Scientist: How does a nanobody grip a surface that mixes acidic glutamates with greasy leucines? That is the problem posed by this site on a YdhG-like domain-containing protein from Arcicella.

The target: MAKFLDIDDFIQSKDTSLRPLLLQLRKVIMLAHPTIRERISWSIPFFYCFDHLCYLNVIKKTNVVEVCFAKGFHLSNEAGLLDAKNRKLIKGISFKNLQDYKEKEEGFLETLQEAILFNETNPEIKFYNMVMKKR

The starting nanobody: QVQLQESGGGLVQAGGSLRLSCAASGTTLSKFTAGWYRQAPGKERELVAGITRRSYALYADSVKSRFTISRDNAKNTVYLQMNSLKPEDTAVYYCAAKHIRRLGVAYWGQGTQVTVSS

Here is the predicted structure of the unmutated complex.
């Protein structure tokens, strides 16, 4: 049984202080391309454009929202905002609040557009295949 | 208003080269991601090369190492250098630009024909 019915349900389950940031990120991502679809997958909000694009993660320990790019290691990181942490496929951009989002907005939008461009130019590189190749 | 105009197409022998240009008016291309699409008769349009605002280039496998996309923001122009052309590169080539803040809106040129003879 899914923990959340949809992304609205997910956002409403989080700390009230984070809801404006989560709503802003969802809005910006959904406007990034006309074919973007959103869905709850693995109990988190996933966005899809030609293939898996990114997802929203809430880091409870620090009360931080991370936009995690499914193909983060294929991205240039020209804006310097992507952080791999200890992950091998995913890189994310973290936001503490709306002010932090505003400061990072241009670099985030650039990264988002690059990720869409990558999916469109490399349709053979599928997220599920990358996950299955982690050995 | 916003207009993209492609040029540089034509007829070329296999193995030859062409350079396509996409000049913008009514806007500043430095605010855009850009790409070159192509469409052969009876086929779906495909993105063959894209370029970020900071000039990071991405290519389809079918054109890697043969095509180079670039931008010159001072001339408000995006280029596609096509080397080692093959008959299967024959298509109408379209320039497209997408504003990073208005991502649901894309601007398209009218296209330029590239024909590669064997």
């Amino acid at each position: 049984m899914a923990k959340f019915l949809d992304i609205d349900d997910f956002i409403q389950s989080k700390d009230t202080s984070l809801r404006p940031l989560l709503l802003q990120l969802r809005k910006v991502i959904m406007l990034a391309h006309p074919t973007i679809r959103e869905r709850i997958s693995w109990s988190i909000p996933f966005f899809y454009c030609f293939d898996h694009l990114c997802y929203l993660n809430v880091i409870k320990k620090t009360n931080v929202v991370e936009v995690c790019f499914a193909k983060g290691f294929h991205l240039s990181n020209e804006a310097g905002l992507l952080d791999a942490k200890n992950r091998k496929l995913i890189k994310g951009i973290s936001f503490k609040n709306l002010q932090d989002y505003k400061e990072k907005e241009e670099g985030f939008l650039e990264t988002l557009q690059e990720a869409i461009l990558f999916n469109e130019t490399n349709p053979e590189i599928k997220f599920y295949n990358m996950v299955m190749k982690k050995r | 208003q916003v207009q993209l105009q492609e040029s540089g197409g034509g007829l070329v022998q296999a193995g030859g080269s062409l350079r396509l240009s996409c000049a913008a008016s009514g806007t500043t291309l430095s605010k855009f991601t850009a790409g070159w699409y192509r469409q052969a008769p009876g086929k779906e349009r495909e993105l063959v090369a894209g370029i970020t605002r900071r000039s990071y280039a991405l290519y389809a496998d079918s054109v890697k190492s043969r095509f180079t996309i670039s931008r010159d923001n001072a001339k408000n122009t995006v280029y596609l250098q096509m080397n080692s052309l093959k008959p299967e590169d024959t298509a109408v080539y379209y320039c497209a630009a997408k504003h990073i803040r208005r991502l649901g809106v894309a601007y398209w040129g009218q296209g330029t024909q590239v024909t590669v003879s064997s």

Colleague: All structures and binding effects here are computed, and none is measured. Numbering runs sequentially along each chain, not by an antibody scheme. The residues that change are the binder's, and their contact partners are the target's.

Scientist: Begin with I51Y and T52E in CDR2. I51 grazes L117, while T52 hydrogen-bonds to E78 and rests against E114. Does predicted affinity rise or fall?

Colleague: It falls sharply, and no reliable pose emerges. A glutamate beside E78 and E114 could be repelled, or the tyrosine may not fit. The starting design remains the current lead.

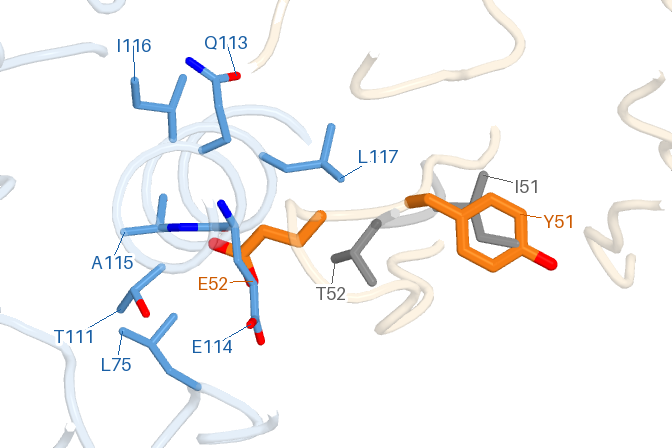
T52E and I51Y, laid onto the earlier pose near target E114 and L117, with old side chains gray, new ones orange and target residues blue. These views use one predicted model apiece and draw its polar contacts as dashes; a bond that most other predictions lack is treated as absent in the text.

Scientist: Next in CDR2 come S55R and Y56I. S55 has no steady contact, and Y56 lies against S76, E78 and E114. True or false: this step should favor binding.

Colleague: False; predicted binding is about the same, so neither is kept. R55 finds no steady partner, and I56 touches what tyrosine did, suggesting the ring is dispensable.

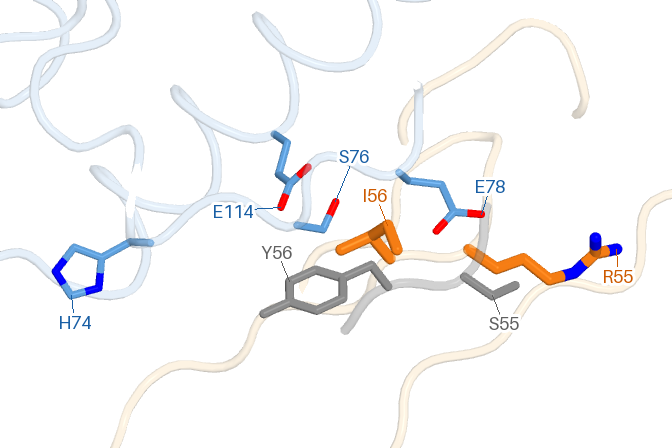
Y56I and S55R with target S76, E78 and E114.

Scientist: In CDR3, R101 forms a salt bridge with E105 and touches L109. Is binding enhanced by R101F?

Colleague: Yes, the prediction improves, and this becomes the current lead. F101 lies against E105, E106 and L109. Covering the leucine and the glutamates' carbon stems probably repays the lost salt bridge.

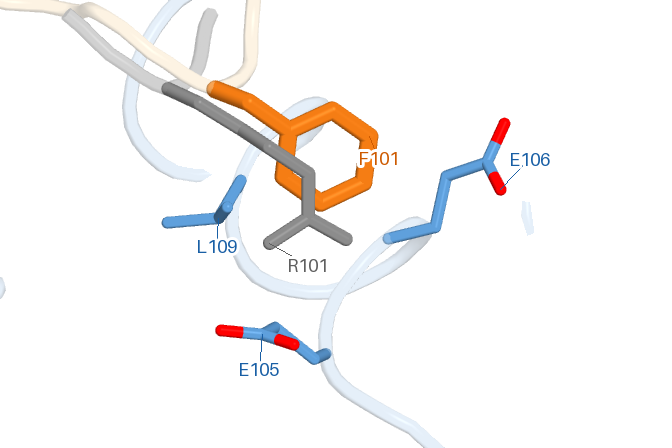
R101F with target E105, E106 and L109.

Scientist: Now S55G with Y56H. In the current lead, S55 brushes E78, and Y56 contacts S76 and E78. Is binding diminished?

Colleague: No, it is predicted to be enhanced, and both carry forward. G55 has no steady contact and H56 touches only S76, so contacts don't explain the gain. Glycine may ease the loop's turn, but neither change is isolated.

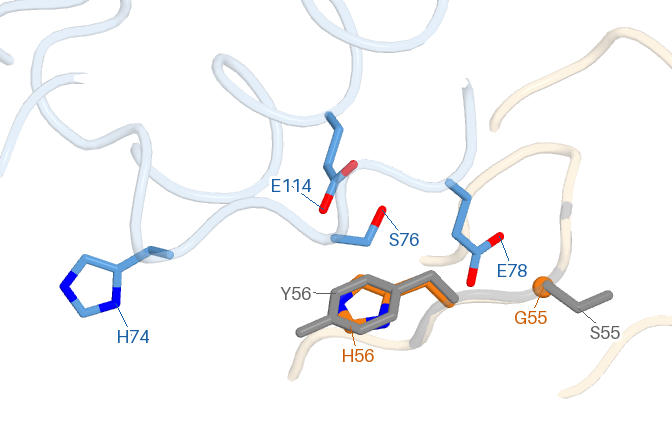
Y56H and S55G with target S76 and E78.

Scientist: Take K98D and F101M in CDR3. K98 hydrogen-bonds to Q113 and the backbone of A32, while F101 covers E105, E106 and L109. Is affinity gained or lost?

Colleague: Neither, in the model, so the current lead stands. D98 only skims Q113, and M101 keeps E105 and E106 but leaves L109. New hydrogen bonds, from binder T33 to Q113 and the binder's H56 backbone to E78, may compensate.

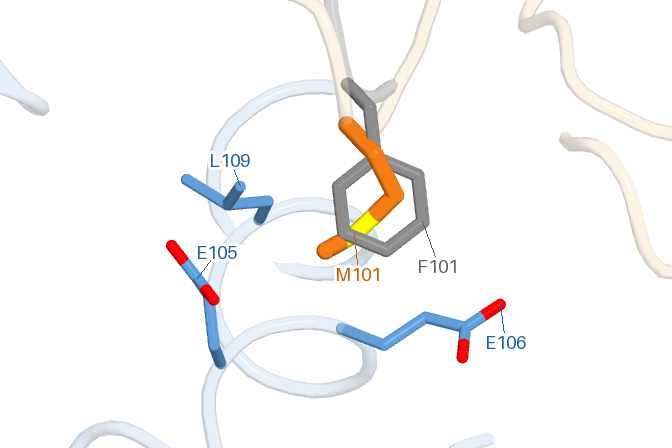
F101M with target E105, E106 and L109.

Scientist: L103, also in CDR3, nestles against V28, L31 and L109. True or false: L103V would favor binding.

Colleague: False; it is predicted to disfavor binding and is dropped. Valine retains only L31, and seems too short to span this hydrophobic patch.

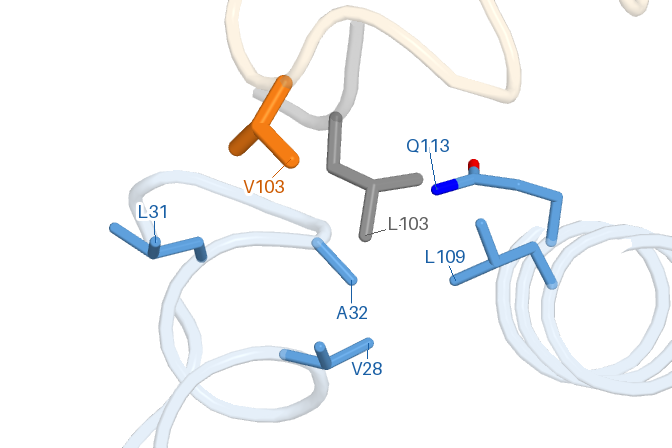
L103V with target V28, L31 and L109.

Scientist: R53 in CDR2 makes salt bridges with E106 and E110. Does R53K enhance binding?

Colleague: No, predicted binding is essentially unaltered, and arginine stays. Lysine bridges the same glutamates, suggesting that either positive side chain serves.

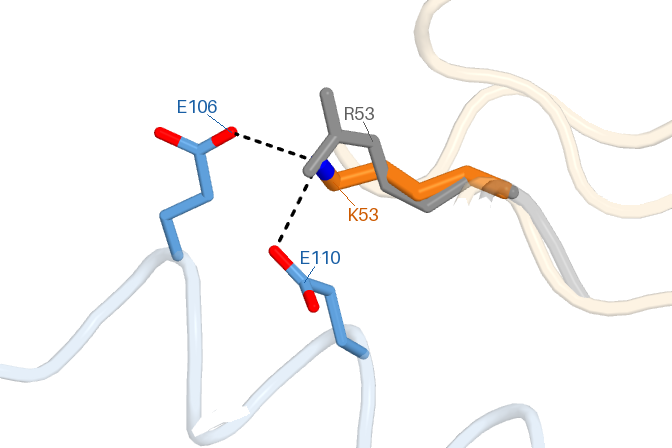
R53K with target E106 and E110.

Scientist: Consider R54Y with L103Y. R54, in CDR2, leans on E78 and forms a salt bridge with E110; L103 occupies its hydrophobic patch. Is binding diminished?

Colleague: Yes, greatly, by prediction, so the pair is rejected. Y54 touches E78 but cannot form the salt bridge. Y103 leaves the patch for H33 and P34, and the binder's framework Y37 loses its hydrogen bond to E120. Either change could be responsible.

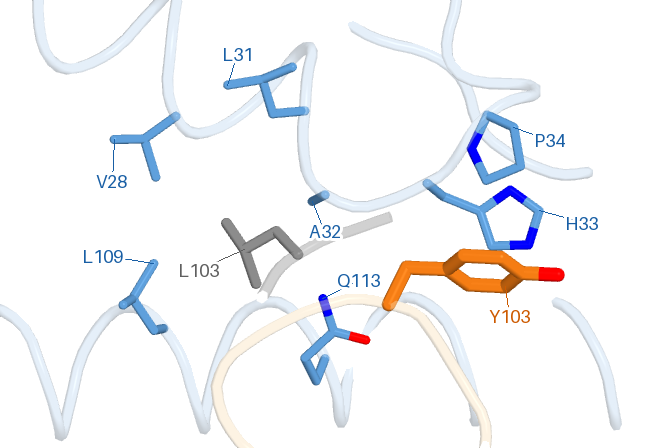
L103Y with target V28, L31, H33, P34 and L109.

Scientist: Suppose R54Y comes with F101H, replacing the arginine paired with E110 and the ring on E105, E106 and L109. Does affinity go up or down?

Colleague: Far down in the model, leaving the current lead in place. Y54 touches E78 and E110 without a charge, and the more polar H101 keeps E106 and L109. Suspicion falls on the shared R54Y, though histidine may contribute.

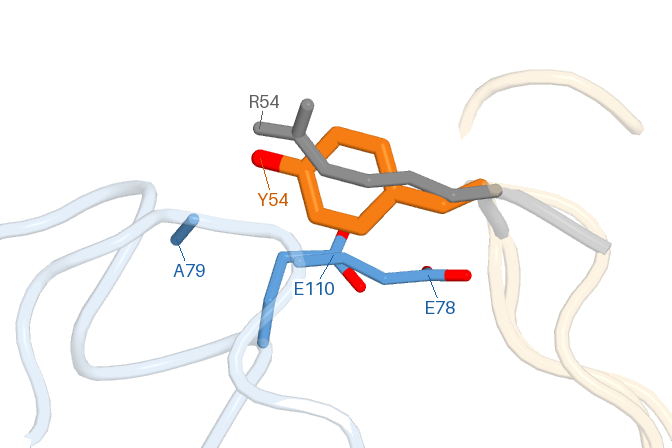
R54Y with target E78, A79 and E110.

Scientist: Next are L58H and L103F. L58, in CDR2, rests on L117 and F118, and L103 on V28, L31 and L109. True or false: these favor binding.

Colleague: False; computed binding hardly moves, and both leucines stay. H58 trades L117 for a hydrogen bond to E114. F103 holds the patch and adds A32, so a nonpolar ring appears to fit, though the two effects could cancel.

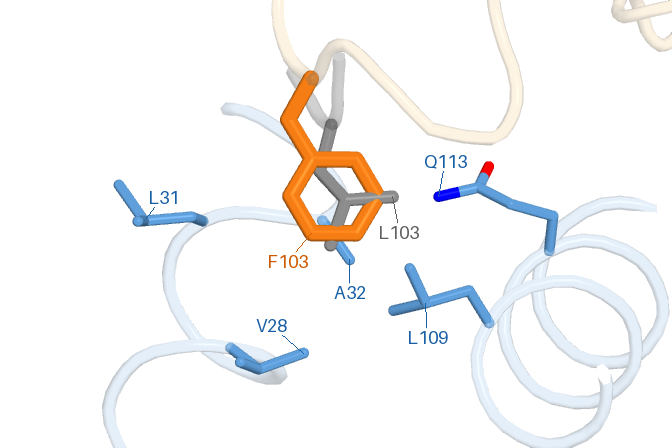
L103F with target V28, L31, A32 and L109.

Scientist: I100 in CDR3 sits against E106 and E110. Is binding enhanced by I100W?

Colleague: No, it is predicted to be diminished, so isoleucine stays. Tryptophan exchanges E110 for L109, while the binder's F101 loses E105 and E106. The bulky ring may crowd its neighbor.

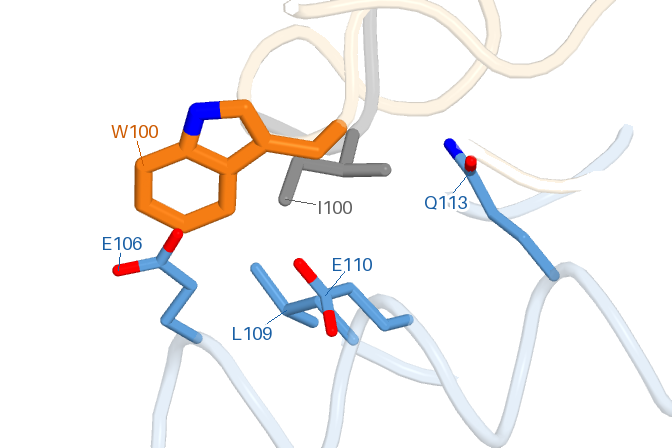
I100W with target E106, L109 and E110.

Scientist: What about R54N with L58Q? R54 touches E78 and bridges to E110, and L58 covers L117 and F118. Is binding diminished?

Colleague: Yes, the predicted loss is large, and both are discarded. N54 hydrogen-bonds to E110 but is neutral; Q58 keeps leucine's partners and adds T121. Every variant lacking R54 fares much worse, which suggests its charge matters, although it never changes alone.

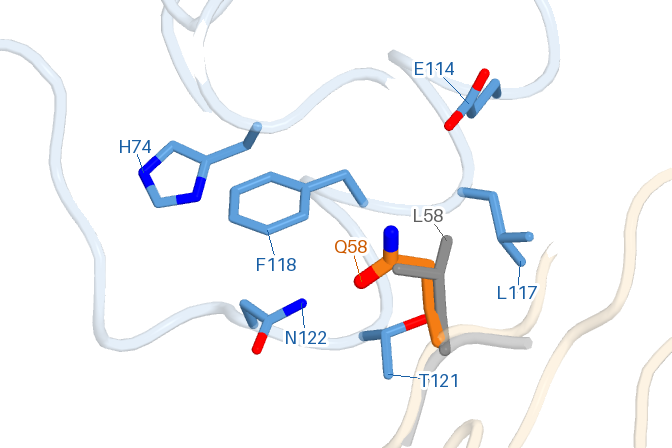
L58Q with target L117, F118 and T121.

Scientist: K98P removes the lysine that hydrogen-bonds to Q113 and the A32 backbone. Does it gain or lose affinity?

Colleague: It loses predicted affinity and is set aside. Proline scarcely reaches Q113. The K98D variant also lost those bonds without an overall cost, so proline's rigid backbone may be the trouble.

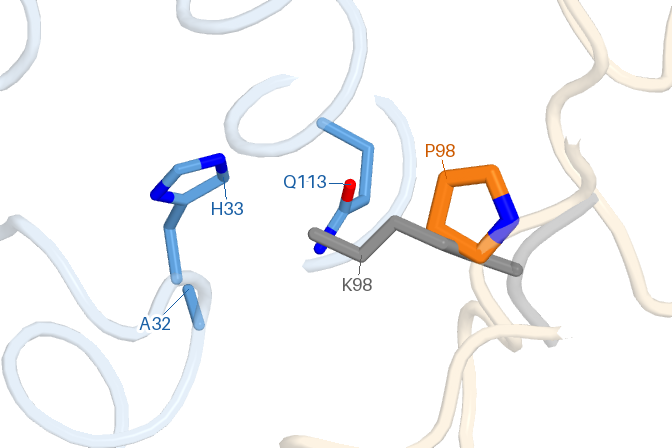
K98P with target A32, H33 and Q113.

Scientist: L58I alters the residue resting on L117 and F118. True or false: it should favor binding.

Colleague: False; binding is predicted to be about level, and leucine stays. Isoleucine keeps both partners and adds T121, so a similar nonpolar shape seems to serve equally.

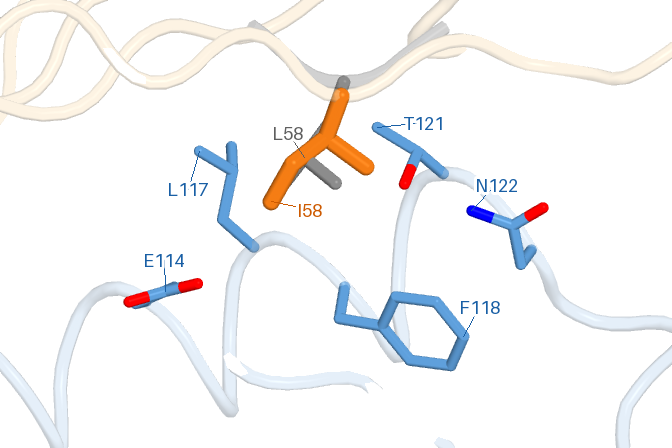
L58I with target L117, F118 and T121.

Scientist: Take K98R with I100V. K98 bonds to A32 and Q113, and I100 contacts E106 and E110. Is binding enhanced?

Colleague: Yes, the model favors it, making this the current lead. R98 lies against H33 and Q113 without lysine's hydrogen bonds, and V100 meets L109, E110 and Q113. Binder R54 also gains a hydrogen bond to the E78 backbone. The loop may seat better, but neither change can take the credit alone.

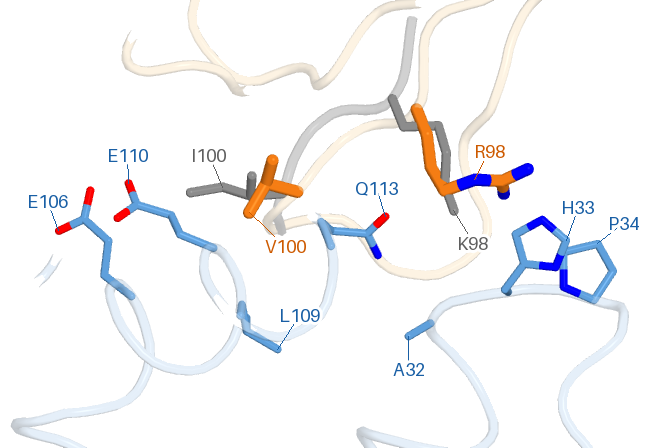
I100V and K98R with target H33, L109, E110 and Q113.

Scientist: Which design comes out best overall?

Colleague: That one, carrying S55G, Y56H, K98R, I100V and R101F. It has a confidently modelled interface and is predicted to bind far better than the start.

Its sequence: QVQLQESGGGLVQAGGSLRLSCAASGTTLSKFTAGWYRQAPGKERELVAGITRRGHALYADSVKSRFTISRDNAKNTVYLQMNSLKPEDTAVYYCAARHVFRLGVAYWGQGTQVTVSS

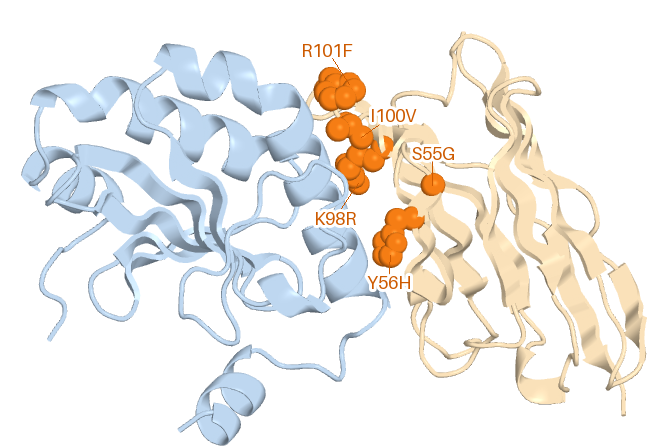
The whole final complex, target pale blue and binder pale orange, with side chains that differ from the start as orange spheres.

Scientist: So what does this target want from a binder?

Colleague: The predictions favor positive charge in CDR2 facing target E110, with arginine at binder position 54 and arginine or lysine at 53. In CDR3 they favor phenylalanine at 101 over target E106 and L109, and leucine, or perhaps phenylalanine, at 103 against target V28 and L31. Leucine or isoleucine at 58 suits target L117 and F118. Glycine 55 with histidine 56, and arginine 98 with valine 100, are favored as pairs. Binder T52 and Y37 supply hydrogen bonds to target E78 and E120.

The predictions argue against valine at 103, tryptophan at 100 and proline at 98. On evidence from paired changes only, they also warn against a neutral residue at 54, and against combining tyrosine at 51 with glutamate at 52.